Scientist: A tryptophan stands out among the isoleucines and leucines at this site on the target, a STAS/SEC14 domain-containing protein from Flavobacteriaceae.

The target sequence is: MLSSFSFADDTVGFLIEGKFDDSLVENLTKRISEKLEHFDRINLYLEDSNIEDFSILALIKEIIFKMEHSKRFYKIALVSDRKWVQLCGKIEGIIMDAEIKNFDSEDRMDAIAWIAQKK

Our starting 92-residue minibinder is: EEEEEEEEEEESSEEDEEFFLMLFKRIEEIKRTGRNEEKIEELMLEFLERLERFKRRNGSNRGLLRFLKRQLRRLERKFDEENEEFEREFLQ

Here is the predicted structure of the unmutated complex.
Amino acid sequence: MLSSFSFADDTVGFLIEGKFDDSLVENLTKRISEKLEHFDRINLYLEDSNIEDFSILALIKEIIFKMEHSKRFYKIALVSDRKWVQLCGKIEGIIMDAEIKNFDSEDRMDAIAWIAQKK
Amino acid sequence: EEEEEEEEEEESSEEDEEFFLMLFKRIEEIKRTGRNEEKIEELMLEFLERLERFKRRNGSNRGLLRFLKRQLRRLERKFDEENEEFEREFLQ
């Protein structure tokens, strides 16, 4: 299940629950691309709301999508209490030039404030 | 499409390709046998460490992106082959 929202004009946020699979990644990338139709660069907020399972194939596809569009992102906040999700953020940080930060779920307001900062 | 250039450039690239393919398959296998987050964390840490070494040796995100795209295609082929074998055997 993918819930999307926008809390600022050039920002899009997603709550991810259930299975992180090809269908979810297709929806995620479609929504991001729609936002990119109106802005040259955006901020991205991704929250692990209750991911029950994931496909490594889907994870790699999502990573590749972000790398291919790395010039189209300013900041990417990843919100999760799970270490394997946080490791995905570190992996992405190695391969992208965009600013990527992990936040625990209790710090989601800090994630939002961080995205709102200009740099 | 640029596989021949990669073979021409690096023999160590073959070792990396085999490592990542095995790593990704192992992650999927562990997920199927039951959730073991500690084991998944270990494998994701190996992924991170090997990517750091890969980037240090090659120095560019473009090379890494090409590498990851190639690994994705290899995984997709492996997954499709397994599904086709299942459908062939089951459906005759």

Colleague: That is the target's Trp84. All the structures and binding outcomes here are predictions, with no affinity measurements behind them. Each candidate mutates the template, the best binder so far.

Scientist: Take F47Q with L64F. Phe47, in binder helix 2, touches target Ile91, and Leu64, in helix 3, touches Ile95.

Colleague: Predicted binding is much weaker. Phe64 reaches target Met67 and Ile95, but Gln47 finds no steady partner. A polar amide probably covers Ile91 poorly.

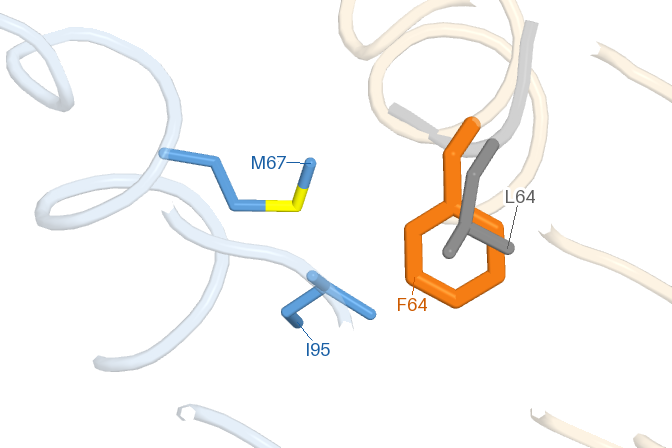
L64F beside target Met67 and Ile95, with the old side chain gray, the new one orange and target residues blue. The close-ups each come from a single predicted structure, whose polar contacts are dashed; a bond that most other predictions lack is treated as absent in the text.

Scientist: And L64F alone, replacing that leucine against target Ile95?

Colleague: A predicted gain, and this becomes the template. The larger ring spans target Met67 and Ile95, likely burying more nonpolar surface. That points to F47Q as the earlier problem.

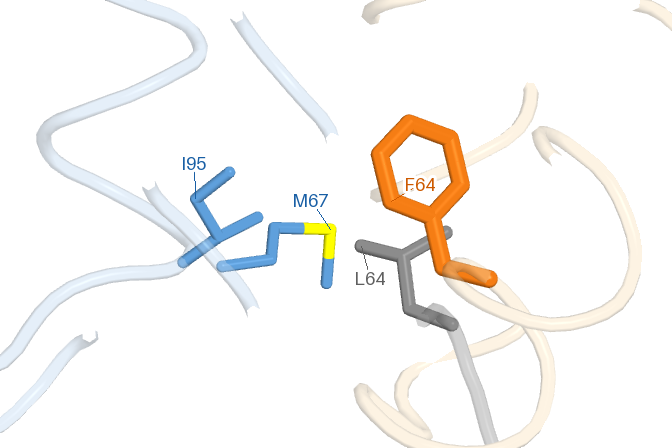
L64F with target Met67 and Ile95.

Scientist: What about E41D, M44F and Q71I? In helix 2, Glu41 touches target Trp84, while Met44 meets Phe54, Ile56, Leu59 and Trp84. Gln71, in helix 3, has no steady partner.

Colleague: Predicted binding is stronger, so all three enter the template. Asp41 touches target Lys83 and hydrogen-bonds to Trp84's backbone. Phe44 trades Ile56 for Leu87 and Cys88, while Ile71 stays unengaged. The ring plausibly fills this hydrophobic patch better, but no mutation can be credited separately.

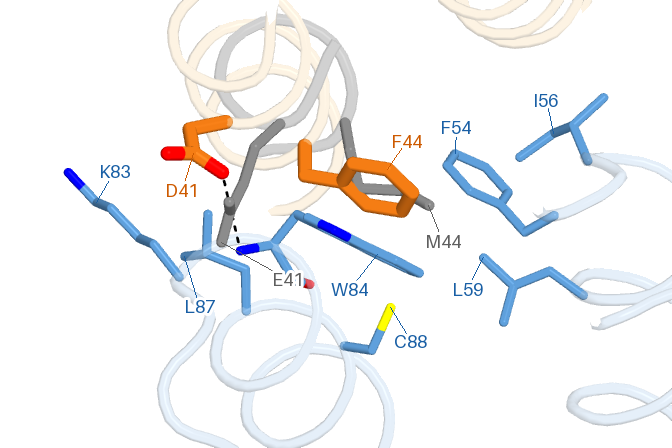
M44F and E41D near target Phe54, Leu59, Lys83, Trp84 and Leu87, with the old binder overlaid on the new pose.

Scientist: K31V? Lys31, in helix 1, forms a salt bridge with target Asp53, lies against Phe54 and hydrogen-bonds to its backbone.

Colleague: Predicted binding holds level, and the template stays. Valine keeps only the Phe54 packing, suggesting those polar links add little.

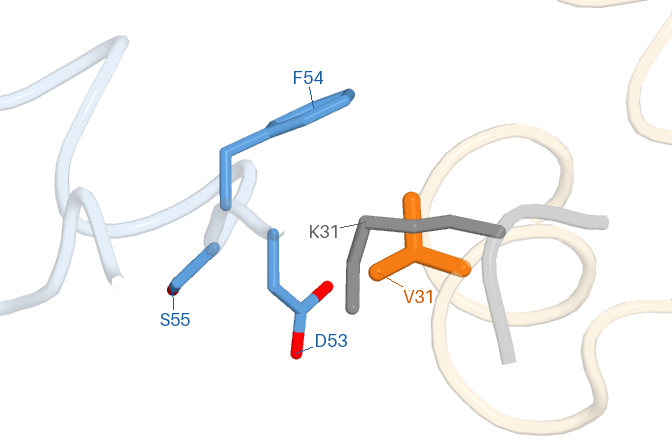
K31V near target Asp53, Phe54 and Ser55.

Scientist: How about D41Q, where Asp41 meets target Lys83 and the Trp84 backbone?

Colleague: No real predicted change. Gln41 still touches Lys83 without the hydrogen bond, so neither that bond nor the charge seems essential. We keep Asp41.

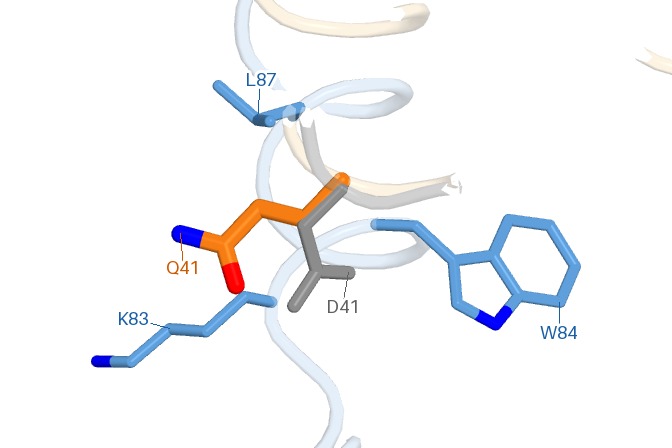
D41Q near target Lys83, Trp84 and Leu87.

Scientist: Consider E37D, L65F and L68M. Glu37, in helix 2, pairs with target Arg82 and hydrogen-bonds to Trp84. In helix 3, Leu65 touches target Ile64, Met67 and Glu68, and Leu68 touches Ile60, Ile63 and Ile64.

Colleague: That is a predicted loss, so none is kept. The shorter Asp37 has no steady partner, Phe65 retains the same neighbors, and Met68 loses target Ile63. Poorer packing may contribute, though the causes cannot be separated.

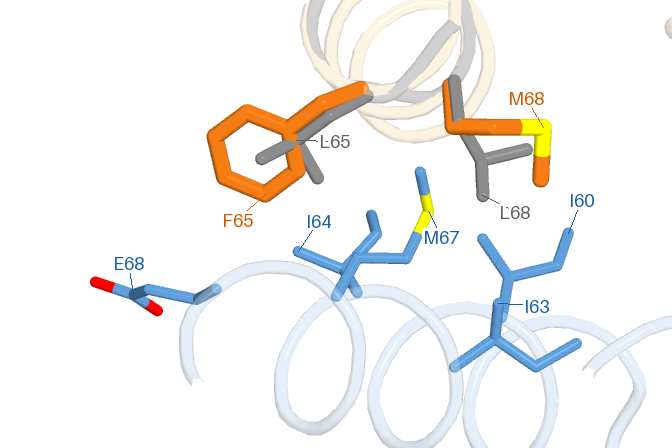
L65F and L68M against target Ile60, Ile63, Ile64, Met67 and Glu68.

Scientist: K31M, F44I and L51W? Lys31 engages target Asp53 and Phe54, Phe44 fills the patch around Trp84, and Leu51, in helix 2, touches Ile91, Ile94 and Ile95.

Colleague: Predicted binding is far weaker, and we keep the template. The pose shifts. Met31 touches target Asp53, Phe54 and Trp84, Ile44 reaches only Leu87 and Lys90, and Trp51 loses Ile91. Shrinking one hydrophobic side chain while enlarging another may spoil the fit.

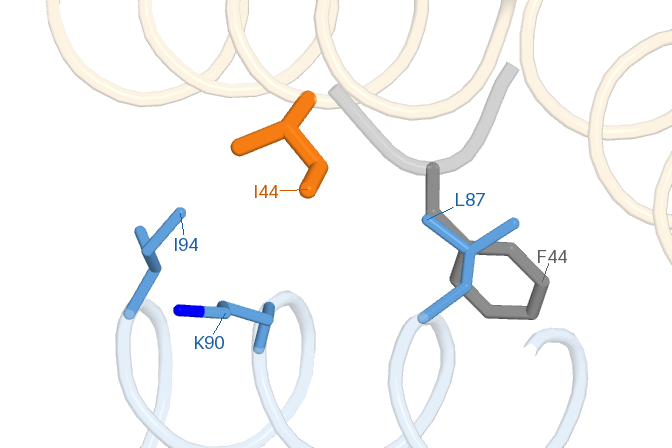
F44I near target Leu87, Lys90 and Ile94, with the old binder overlaid on the new pose.

Scientist: What does R35Q do? Arg35, in a binder loop, hydrogen-bonds to the backbone of target Glu52.

Colleague: It leaves predicted binding about the same and is not adopted. Gln35 only grazes target Glu52 and Asp53, so this loop contact looks dispensable.

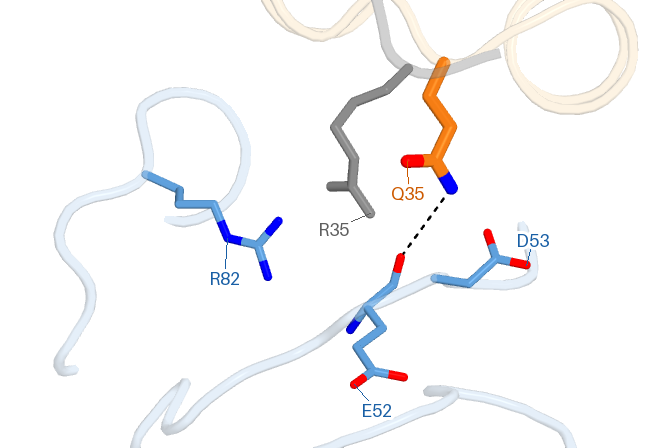
R35Q near target Glu52, Asp53 and Arg82.

Scientist: Then E28Y, F64L and L68R. Glu28, in helix 1, touches target Ile56 and hydrogen-bonds to its backbone. Phe64 covers Met67 and Ile95, and Leu68 meets Ile60, Ile63 and Ile64.

Colleague: Predicted binding is weaker, so the template stands. Tyr28 keeps only the packing, Leu64 just brushes target Ile94, and Arg68 leaves the isoleucines for Met67. This undoes an earlier gain, and a charge probably suits that nonpolar surface badly.

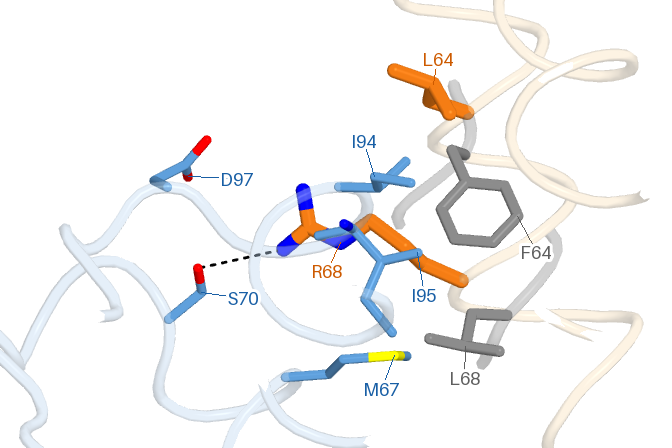
L68R and F64L near target Met67, Ile94 and Ile95, with the old binder overlaid on the new pose.

Scientist: L51T with K55L, both in helix 2? Leu51 touches target Ile91, Ile94 and Ile95, and Lys55 touches Ile94.

Colleague: The pair brings a predicted gain and joins the template. Both new residues touch only target Ile94, while binder Phe47 picks up Ile63. Leucine may suit Ile94 better than lysine does, but the contacts do not clearly explain the result.

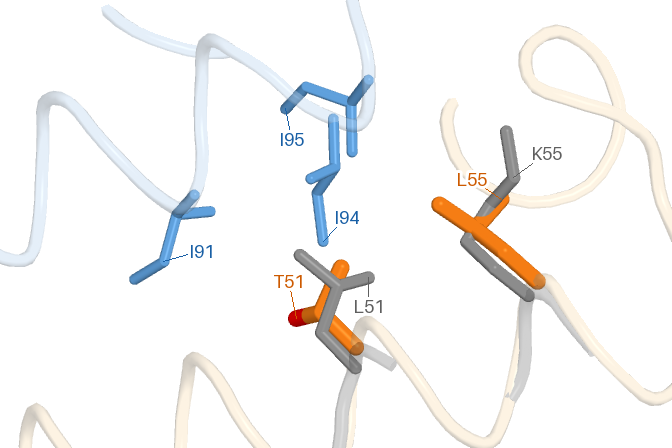
L51T and K55L beside target Ile91, Ile94 and Ile95.

Scientist: L65G removes the side chain lying against target Ile64, Met67 and Glu68. What happens?

Colleague: Predicted binding is essentially unchanged, although Gly65 hardly reaches Met67. That packing apparently contributes little, but Leu65 stays.

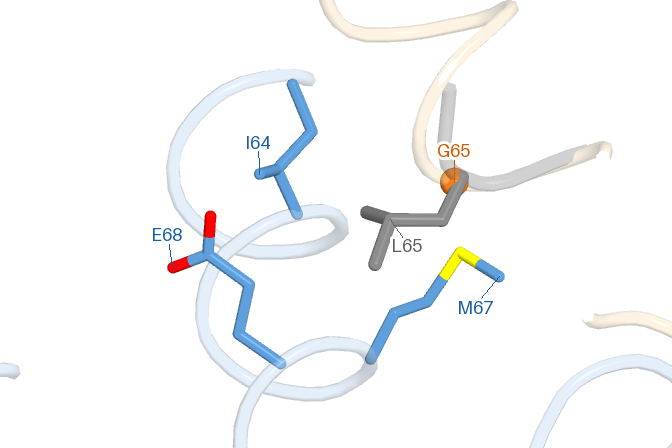
L65G near target Ile64, Met67 and Glu68.

Scientist: And E28D, K31R and F47L? Glu28 now just packs against target Ile56, Lys31 meets Asp53 and Phe54, and Phe47 touches Ile63 and Ile91.

Colleague: A predicted tie, leaving the template in place. Asp28 keeps Ile56, and Arg31 keeps both partners, adding a hydrogen bond to Phe54's backbone. Leu47 loses Ile63 but, unlike glutamine, holds Ile91, suggesting that nonpolar character matters more here than a ring.

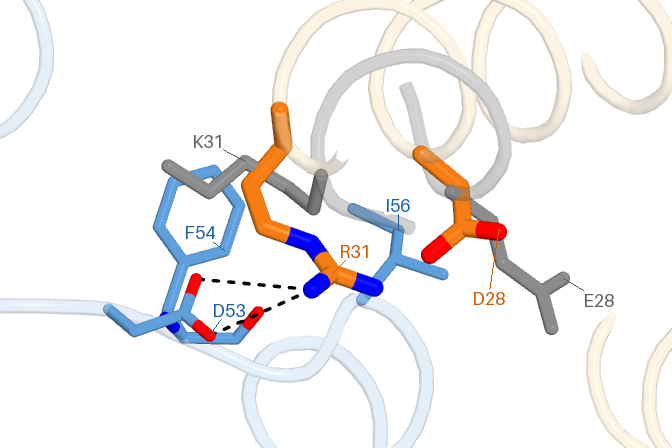
K31R and E28D near target Asp53, Phe54 and Ile56.

Scientist: F64E with E76Q? Phe64 covers target Met67 and Ile95. Glu76, also in helix 3, touches Leu57 and forms a salt bridge with Lys61.

Colleague: A large predicted loss, and both are dropped. No reliable pose emerges, so the new contacts are unknown. A charge against Met67 and Ile95 is plausibly costly, but neutralizing Glu76 could also matter.

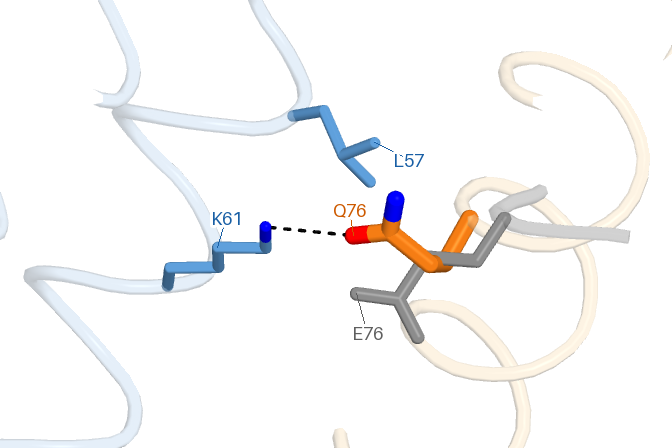
E76Q with target Leu57 and Lys61.

Scientist: What of L48P? Leu48, midway along helix 2, rests on target Lys90 and Ile91.

Colleague: Predicted binding becomes much weaker, so Leu48 remains. Pro48 touches only Ile91, and binder Phe47 and Thr51 lose contacts too. Proline cannot donate a backbone hydrogen bond and probably distorts the helix.

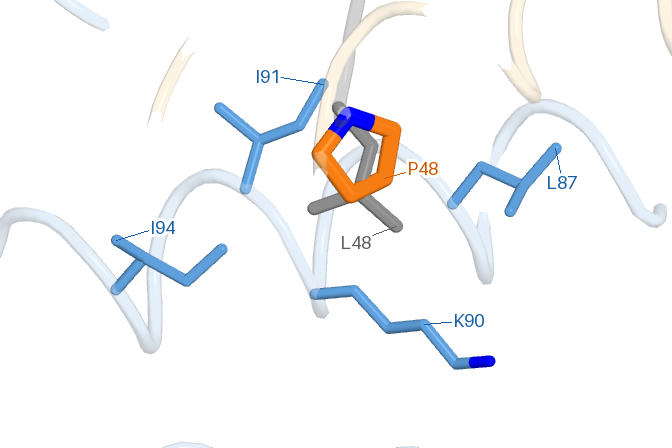
L48P near target Leu87, Lys90, Ile91 and Ile94.

Scientist: K31R, K39V and F90Y? Lys31 meets target Asp53 and Phe54, while binder Lys39 and Phe90, in helices 2 and 3, have no steady partners.

Colleague: Neither a predicted gain nor a loss, and none is kept. Arg31 retains the salt bridge and again hydrogen-bonds to Phe54's backbone, apparently to little benefit. Val39 and Tyr90 remain unengaged.

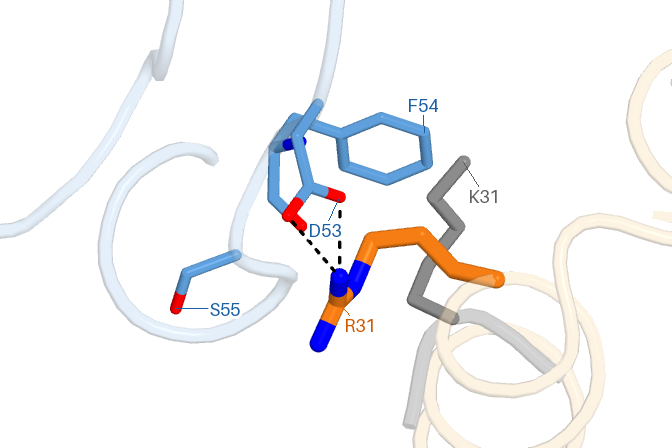
K31R near target Asp53, Phe54 and Ser55.

Scientist: And R35A? In this template, the loop's Arg35 has no lasting target contact.

Colleague: Predicted binding barely moves, so the template is unchanged. Ala35 makes no steady contact either, consistent with a peripheral position.

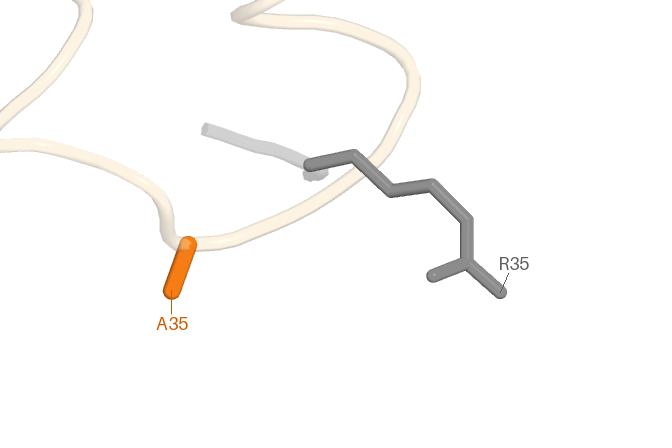
R35A with the old binder overlaid on the new pose and no target residue close enough to draw.

Scientist: Which design comes out best overall?

Colleague: The template carrying E41D, M44F, L51T, K55L, L64F and Q71I. Its predicted binding is far stronger than the starting design's, and its interface is confidently modelled.

Its sequence is: EEEEEEEEEEESSEEDEEFFLMLFKRIEEIKRTGRNEEKIDELFLEFLERTERFLRRNGSNRGFLRFLKRILRRLERKFDEENEEFEREFLQ

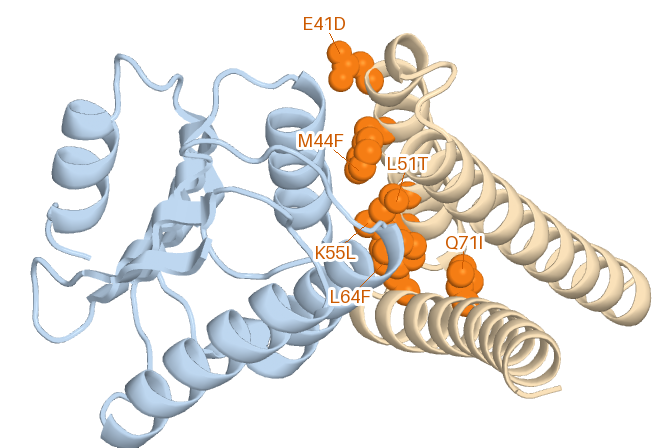
The final complex, with the target pale blue, the binder pale orange and side chains that differ from the start as orange spheres.

Scientist: So what does this target want from a binder?

Colleague: The predictions favor broad hydrophobic coverage from intact helices. The clearest preference is binder Phe64 over target Met67 and Ile95. They also support a nonpolar residue at 47 against Ile91, and Leu48 beside it. Evidence from combined mutations favors Phe44 among target Phe54, Leu59, Trp84, Leu87 and Cys88, Thr51 and Leu55 at Ile94, and Leu68 against Ile64.

Binder positions 31, 35, 41 and 65 appear tolerant, and extra hydrogen bonds at the edge seem to offer little. The predictions argue against proline within helix 2 and, less directly, against a polar residue at 47 or a charge at 64 or 68.